Researcher: One aspartate stands out on this site, a charged loop residue amid small or nonpolar side chains. The target is a carboxypeptidase-like regulatory domain-containing protein from Streptomyces.

Target sequence: MSADGGGGRAYRITGTVLDAHGDPVPGVAVAIADGPGPFPDIAALTGADGRFSLSVSTEGVYTVQGTAADGRSARASVEVSAGGTPPASAELRLG

Starting 69-residue minibinder: DILARYGVSIPRLSKNRYIIFVEAKKTFTEKEAEEVYKEIEKIAKKIAPNFTLSAERMGNLMAFLVRLQ

The predicted pose of the binder on its target:
Amino acid sequence: MSADGGGGRAYRITGTVLDAHGDPVPGVAVAIADGPGPFPDIAALTGADGRFSLSVSTEGVYTVQGTAADGRSARASVEVSAGGTPPASAELRLG
Amino acid sequence: DILARYGVSIPRLSKNRYIIFVEAKKTFTEKEAEEVYKEIEKIAKKIAPNFTLSAERMGNLMAFLVRLQ
């Protein structure tokens, strides 16, 4: 059963967190700061490659925020659409 | 005070939502991670009767997304 009442298919928001030099930043918590309707309270930690992936069930425009333990943060808007372009992605630049 | 051994920061994500970072000097053991999780849960319970808590861990870093309601 792939259908669970919230949608049988999740949309993905992927991306990369980079520092001011363009280098990947590990250990950044990436979460949804704002978006359509109720959205999941989830965060992903970036790995050594600075990449993150989040799943949402609703189309629309999300604001994602990357936050590092040292206080640096960045936000980006990402549009999620079923019939649109390749999977929604964002680049977050801490700096 | 279990958290006194760690570097802790609590940036605000949005209204009622916070990210709690707990940073150790070396990779968390499973026992240490469990102790930190329980302490964060205890703190959240003191602030709000209802909350959600999700946790991620990578090496010497734990991060908690907390929604207080």

Modeller: That is the target's Asp41, beside strands rich in alanine, and the binder meets this surface with four strands of its own. All structures and outcomes here are model predictions, untested by experiment.

Researcher: The first variant has lysine in place of binder Arg12, which grazes target Gln65, and tyrosine in place of Leu61, which rests on target Gly27. Is that positive, negative or null for predicted affinity?

Modeller: Negative, most likely. Both keep their contacts, but binder Ser54 loses its hydrogen bond to the target's Asp41 backbone. Neither substitution can be singled out.

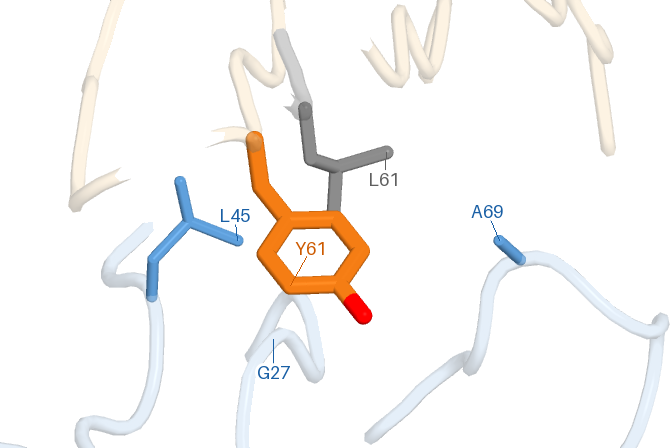
Tyrosine in place of Leu61 near target Gly27, Leu45 and Ala69, with the old side chain gray, the new orange and the target blue. Dashes in these pictures mark polar contacts in a single prediction; the description keeps to bonds found in a majority of the models.

Researcher: Binder Phe21 covers target Ala29, Thr67, Ala68 and Ala69. What does lysine in its place do to affinity?

Modeller: Reduces it sharply in the prediction, leaving no reliable bound arrangement. This largely nonpolar patch probably suits a broad ring and offers nothing to offset a buried charge.

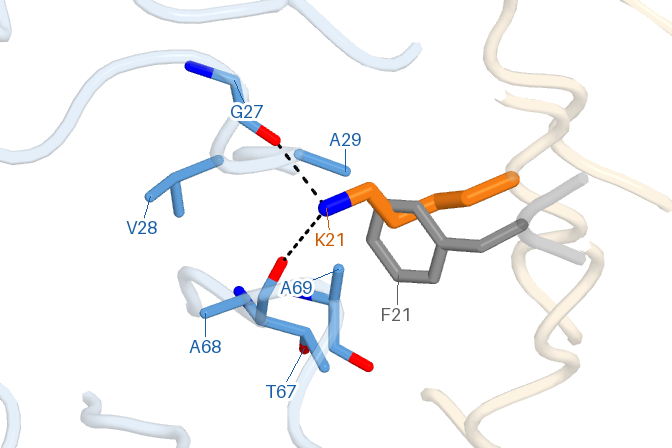
Lysine in place of Phe21, with target Ala29 and Thr67 to Ala69.

Researcher: Binder Ala63 touches target Leu45, and Arg67 forms a salt bridge with target Asp41. Does isoleucine in place of Ala63, with glutamine in place of Arg67, gain binding?

Modeller: No, it is predicted to lose binding. Ile63 additionally reaches target Ala29 and Ala43, but uncharged Gln67 only brushes Asp41. The missing salt bridge may outweigh the extra packing.

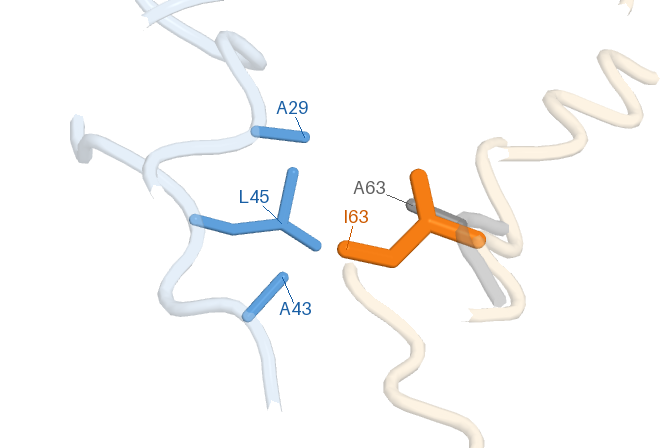
Isoleucine in place of Ala63, with target Ala29, Ala43 and Leu45.

Researcher: Binder Leu13 lies against target Ala31, Ala33 and Gln65, and its backbone hydrogen-bonds to Arg75. With isoleucine in its place, is the target held more firmly than by the running best?

Modeller: No, about as firmly in the model, so the starting design stays. Ile13 only skims Ala31, Gln65 and Arg75, while binder Met58 picks up target Leu45 and Gly47, perhaps compensating.

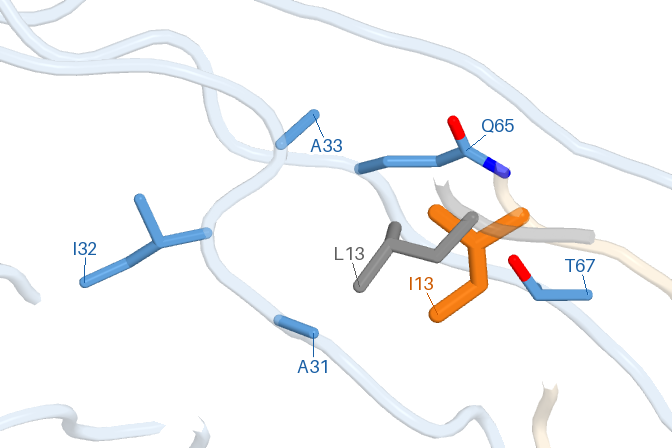
Isoleucine in place of Leu13, with target Ala31 to Ala33, Gln65 and Thr67.

Researcher: Rate lysine in place of that same Leu13, together with valine in place of Ile19, which touches target Ala29.

Modeller: Negative for predicted affinity. Lys13 finds no lasting partner, Val19 scarcely reaches target Ala29 and Thr67, and binder Arg12 comes near the target's like-charged Arg75. Thinner packing and repulsion could both contribute.

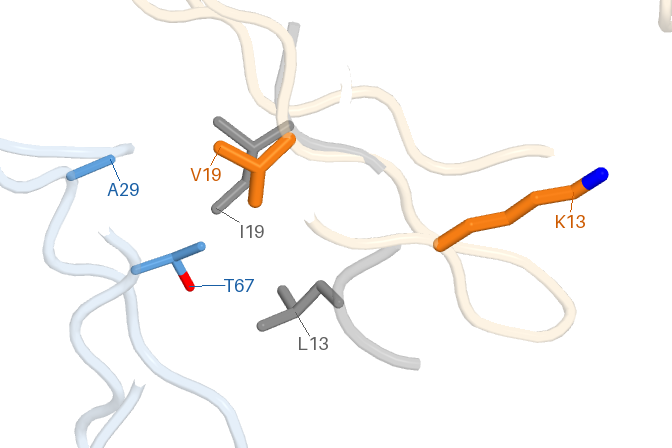
Lysine in place of Leu13 and valine in place of Ile19 near target Ala29 and Thr67, with the old binder overlaid on the new pose.

Researcher: What does isoleucine in place of binder Leu61, over target Gly27, do to affinity?

Modeller: Leaves it about the same, by prediction. Ile61 leans on target Leu45 instead, plausibly trading one nonpolar contact for another.

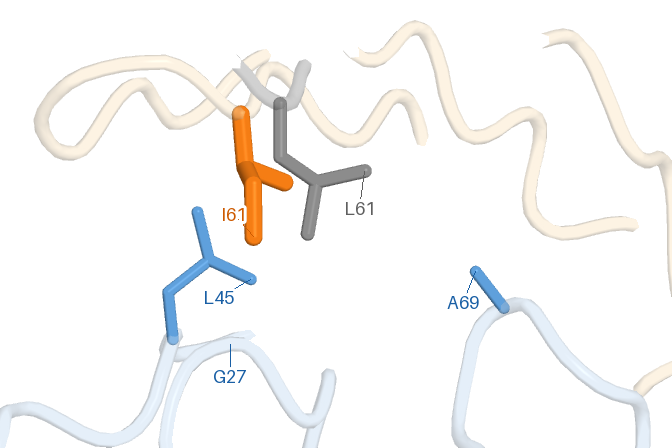
Isoleucine in place of Leu61, with target Gly27, Leu45 and Ala69.

Researcher: Binder Arg17 pairs with target Asp41, touches Phe39 and hydrogen-bonds to the Ile32 backbone. Does glycine in its place gain binding, alongside asparagine in place of Phe21 on the alanine patch?

Modeller: No, predicted binding falls steeply, and the model finds no convincing complex. A polar anchor and a nonpolar cover vanish together, so their shares are unknown.

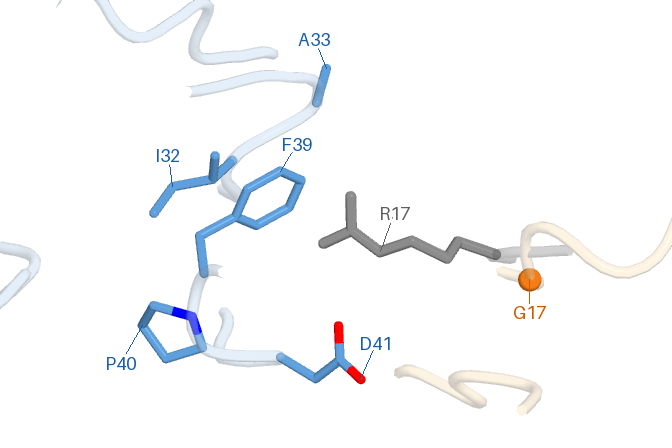
Glycine in place of Arg17, overlaid on the earlier design's pose, with target Ile32, Ala33 and Phe39 to Asp41.

Researcher: Binder Leu65 sits against target Asp41, Ile42 and Ala43. Is the target held more firmly with tryptophan in its place?

Modeller: No, less firmly, the model suggests. Trp65 shifts to target Ala29, Ala31, Ala43 and Ala44, while binder Leu13 loses its bond to target Arg75 and Arg17 leaves target Phe39. The bulky ring probably disturbs the surrounding fit.

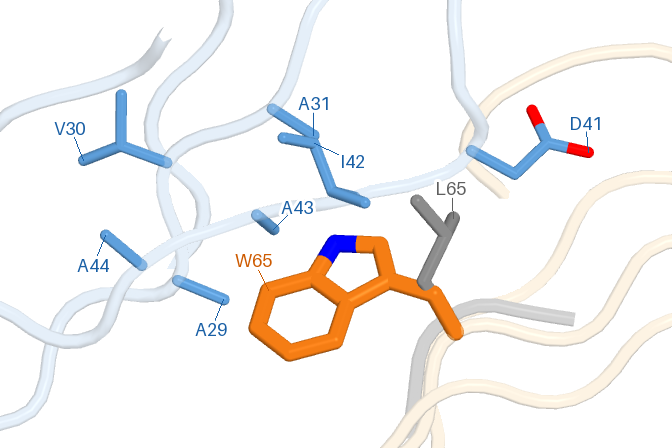
Tryptophan in place of Leu65, with target Ala29 to Ala31 and Asp41 to Ala44.

Researcher: Rate aspartate in place of binder Glu56, which touches target Leu45, with glutamine in place of Met58, which touches target Pro26.

Modeller: Positive for predicted affinity, and the pair becomes the running best. Both lie against Leu45 and hydrogen-bond to its backbone, and Gln58 also bonds to the target's Thr46 backbone. They seem to satisfy exposed polar groups along this strand, though the credit cannot be divided.

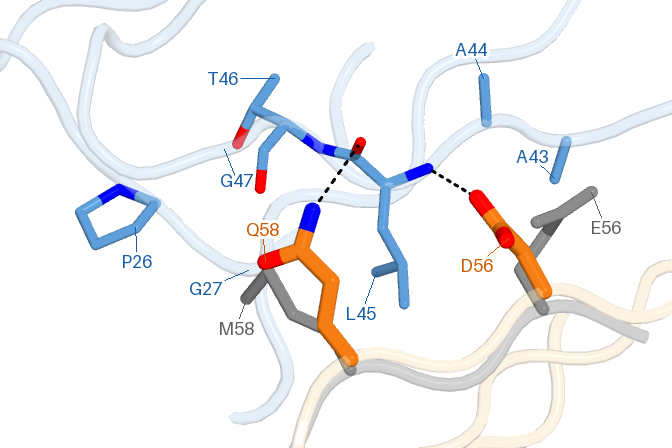
Aspartate in place of Glu56 and glutamine in place of Met58, with target Pro26, Gly27 and Ala43 to Gly47.

Researcher: What happens to affinity with histidine in place of binder Phe21, over the alanine patch, and aspartate in place of Ala63, against target Leu45?

Modeller: It drops heavily in the model, with no trustworthy pose. Both put polar groups against nonpolar surface, where shedding water is probably costly.

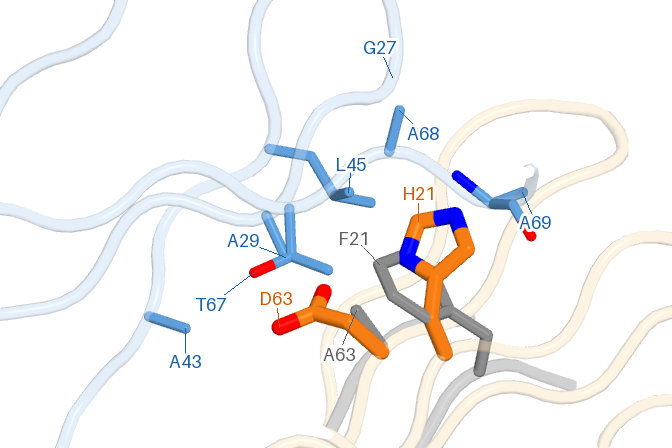
Histidine in place of Phe21 and aspartate in place of Ala63, with target Ala29, Leu45 and Thr67 to Ala69.

Researcher: Does threonine in place of Gln58, with its two bonds to the target backbone, gain binding when combined with arginine in place of Leu65, beside target Asp41 to Ala43?

Modeller: No, the predicted loss is large. Thr58 keeps only its Leu45 packing. Arg65 forms a salt bridge with Asp41 and bonds to the target backbone at Ile32, Pro40 and Ile42, but binder Arg17 loses its own Ile32 bond. The arginines may compete, so new contacts need not mean improvement.

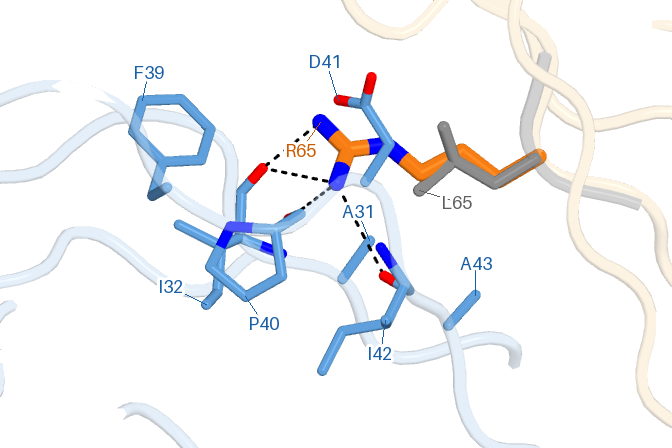
Arginine in place of Leu65, with target Ala31, Ile32 and Phe39 to Ala43.

Researcher: Binder Ser14 just brushes target Ala33. Does threonine in its place hold the target more firmly?

Modeller: No, about as firmly in the prediction. Thr14 settles against Ala33, but one added methyl group apparently counts for little here.

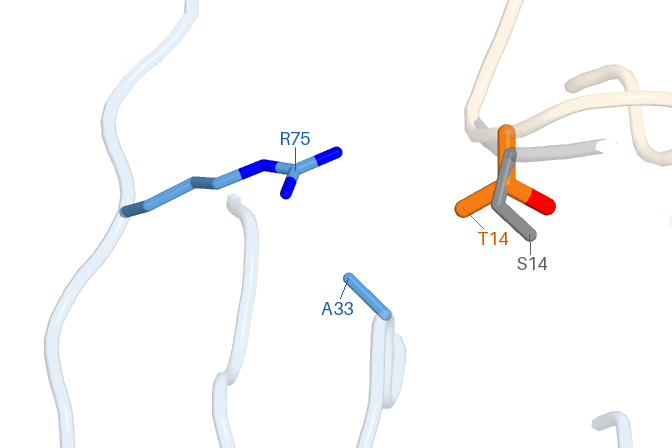
Threonine in place of Ser14, with target Ala33 and Arg75.

Researcher: Rate threonine in place of Phe21, on the alanine patch, with phenylalanine in place of Gln58, which bonds to target Leu45 and Thr46.

Modeller: Negative, the model indicates. Thr21 retains only target Ala69. Phe58 spreads over target Pro26, Leu45, Gly47 and Ala48, which seemingly cannot repay the lost hydrogen bonds and the uncovered patch.

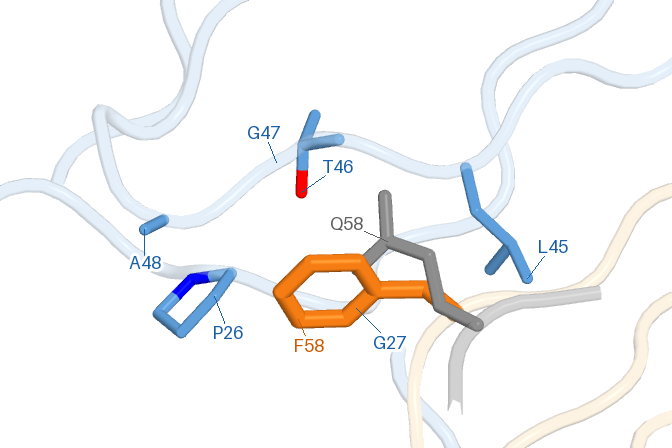
Phenylalanine in place of Gln58, with target Pro26, Gly27 and Leu45 to Ala48.

Researcher: Binder Pro11 rests on target Thr67. What does histidine in its place do to affinity?

Modeller: Raises it, by prediction, so His11 joins Asp56 and Gln58 in the running best. It keeps the Thr67 contact and adds a hydrogen bond to the target's Ala69 backbone. Proline has no donor to offer, which likely explains the gain.

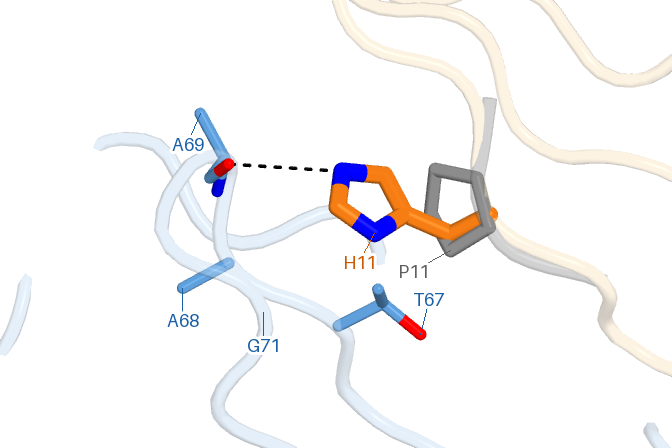
Histidine in place of Pro11, with target Thr67 to Ala69 and Gly71.

Researcher: Val36, in a binder helix, has no persistent target contact. Does isoleucine in its place gain binding?

Modeller: No, predicted binding is about neutral. Ile36 also stays clear of the target, presumably too distant to matter.

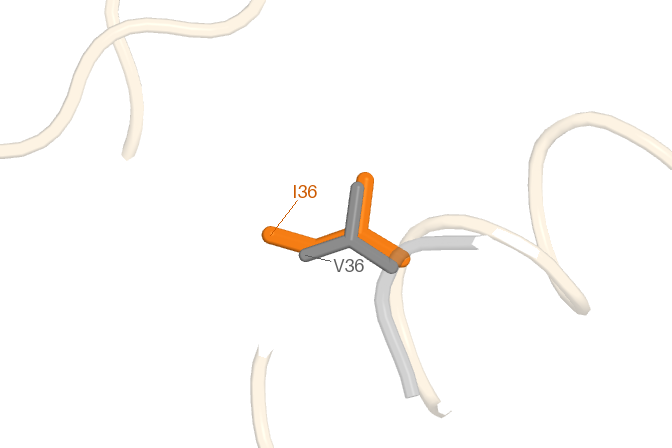
Isoleucine in place of Val36, with no target residue near enough to draw.

Researcher: Binder Ser54 bonds to the target's Asp41 backbone and touches Ile42. Does threonine in its place hold more firmly?

Modeller: No, the modelled hold is much the same. Thr54 loses the Ile42 contact but keeps the hydrogen bond, suggesting that either hydroxyl serves.

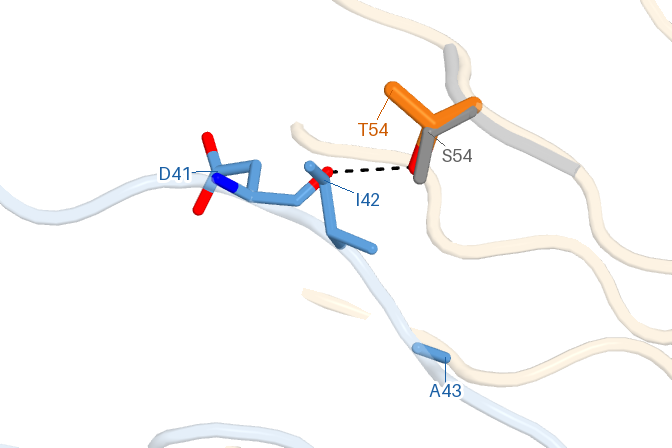
Threonine in place of Ser54, with target Asp41 to Ala43.

Researcher: Rate phenylalanine in place of binder Leu61, now touching target Gly27 and Leu45, with leucine in place of Arg67, which pairs with target Asp41.

Modeller: Strongly negative for predicted affinity. Phe61 keeps only Gly27, and Leu67 hardly reaches Asp41. Binder Arg17, Thr52 and Gln58 also lose hydrogen bonds to target Ile32, Asp41 and Thr46, respectively. Both variants lacking Arg67 fare worse, which points to its salt bridge, although neither isolates it.

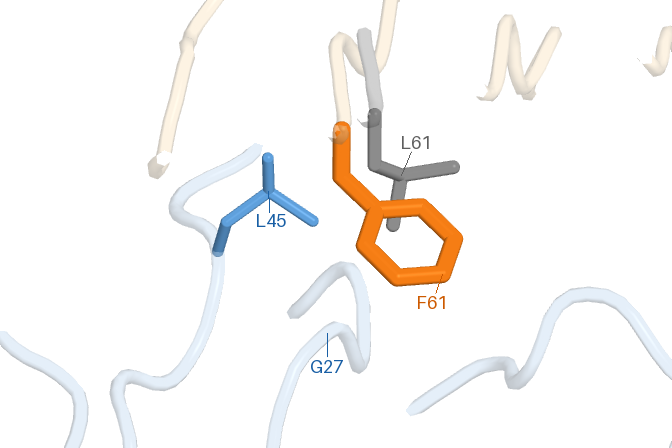
Phenylalanine in place of Leu61, with target Gly27 and Leu45.

Researcher: Which design is best overall?

Modeller: The one carrying His11, Asp56 and Gln58. It is predicted to bind far better than the start, with a confidently modelled interface.

Final sequence: DILARYGVSIHRLSKNRYIIFVEAKKTFTEKEAEEVYKEIEKIAKKIAPNFTLSADRQGNLMAFLVRLQ

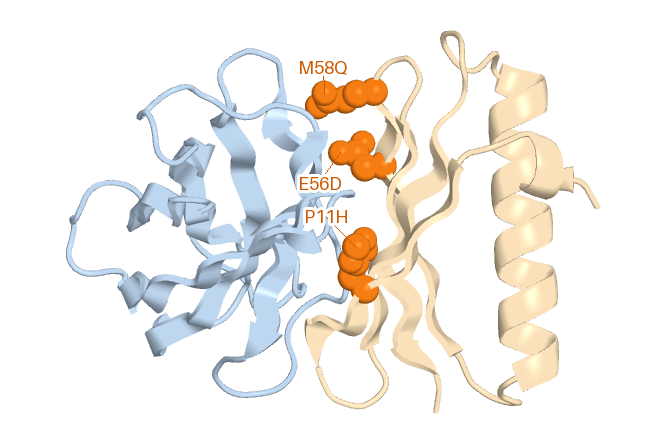
The whole final complex, target pale blue and binder pale orange, with side chains that differ from the start as orange spheres.

Researcher: What does this target want from a binder?

Modeller: The predictions favor phenylalanine at binder position 21, covering target Ala29 and Thr67 to Ala69. Around target Asp41, they favor Arg17 and Arg67 for salt bridges, with Thr52 and a hydroxyl at 54 for hydrogen bonds. They also reward polar residues that reach the target's backbone: His11 at Ala69, and the Asp56 and Gln58 pair along Leu45 and Thr46.

Modest nonpolar side chains suit the remaining contacts, with leucine or isoleucine at binder positions 13 and 61, alanine at 63 and leucine at 65. The predictions disfavor lysine at 21 and tryptophan at 65. On the less certain evidence of paired substitutions, they also argue against other polar residues at 21, charge at 13, 63 or 65, aromatic rings at 61, and giving up either arginine beside target Asp41.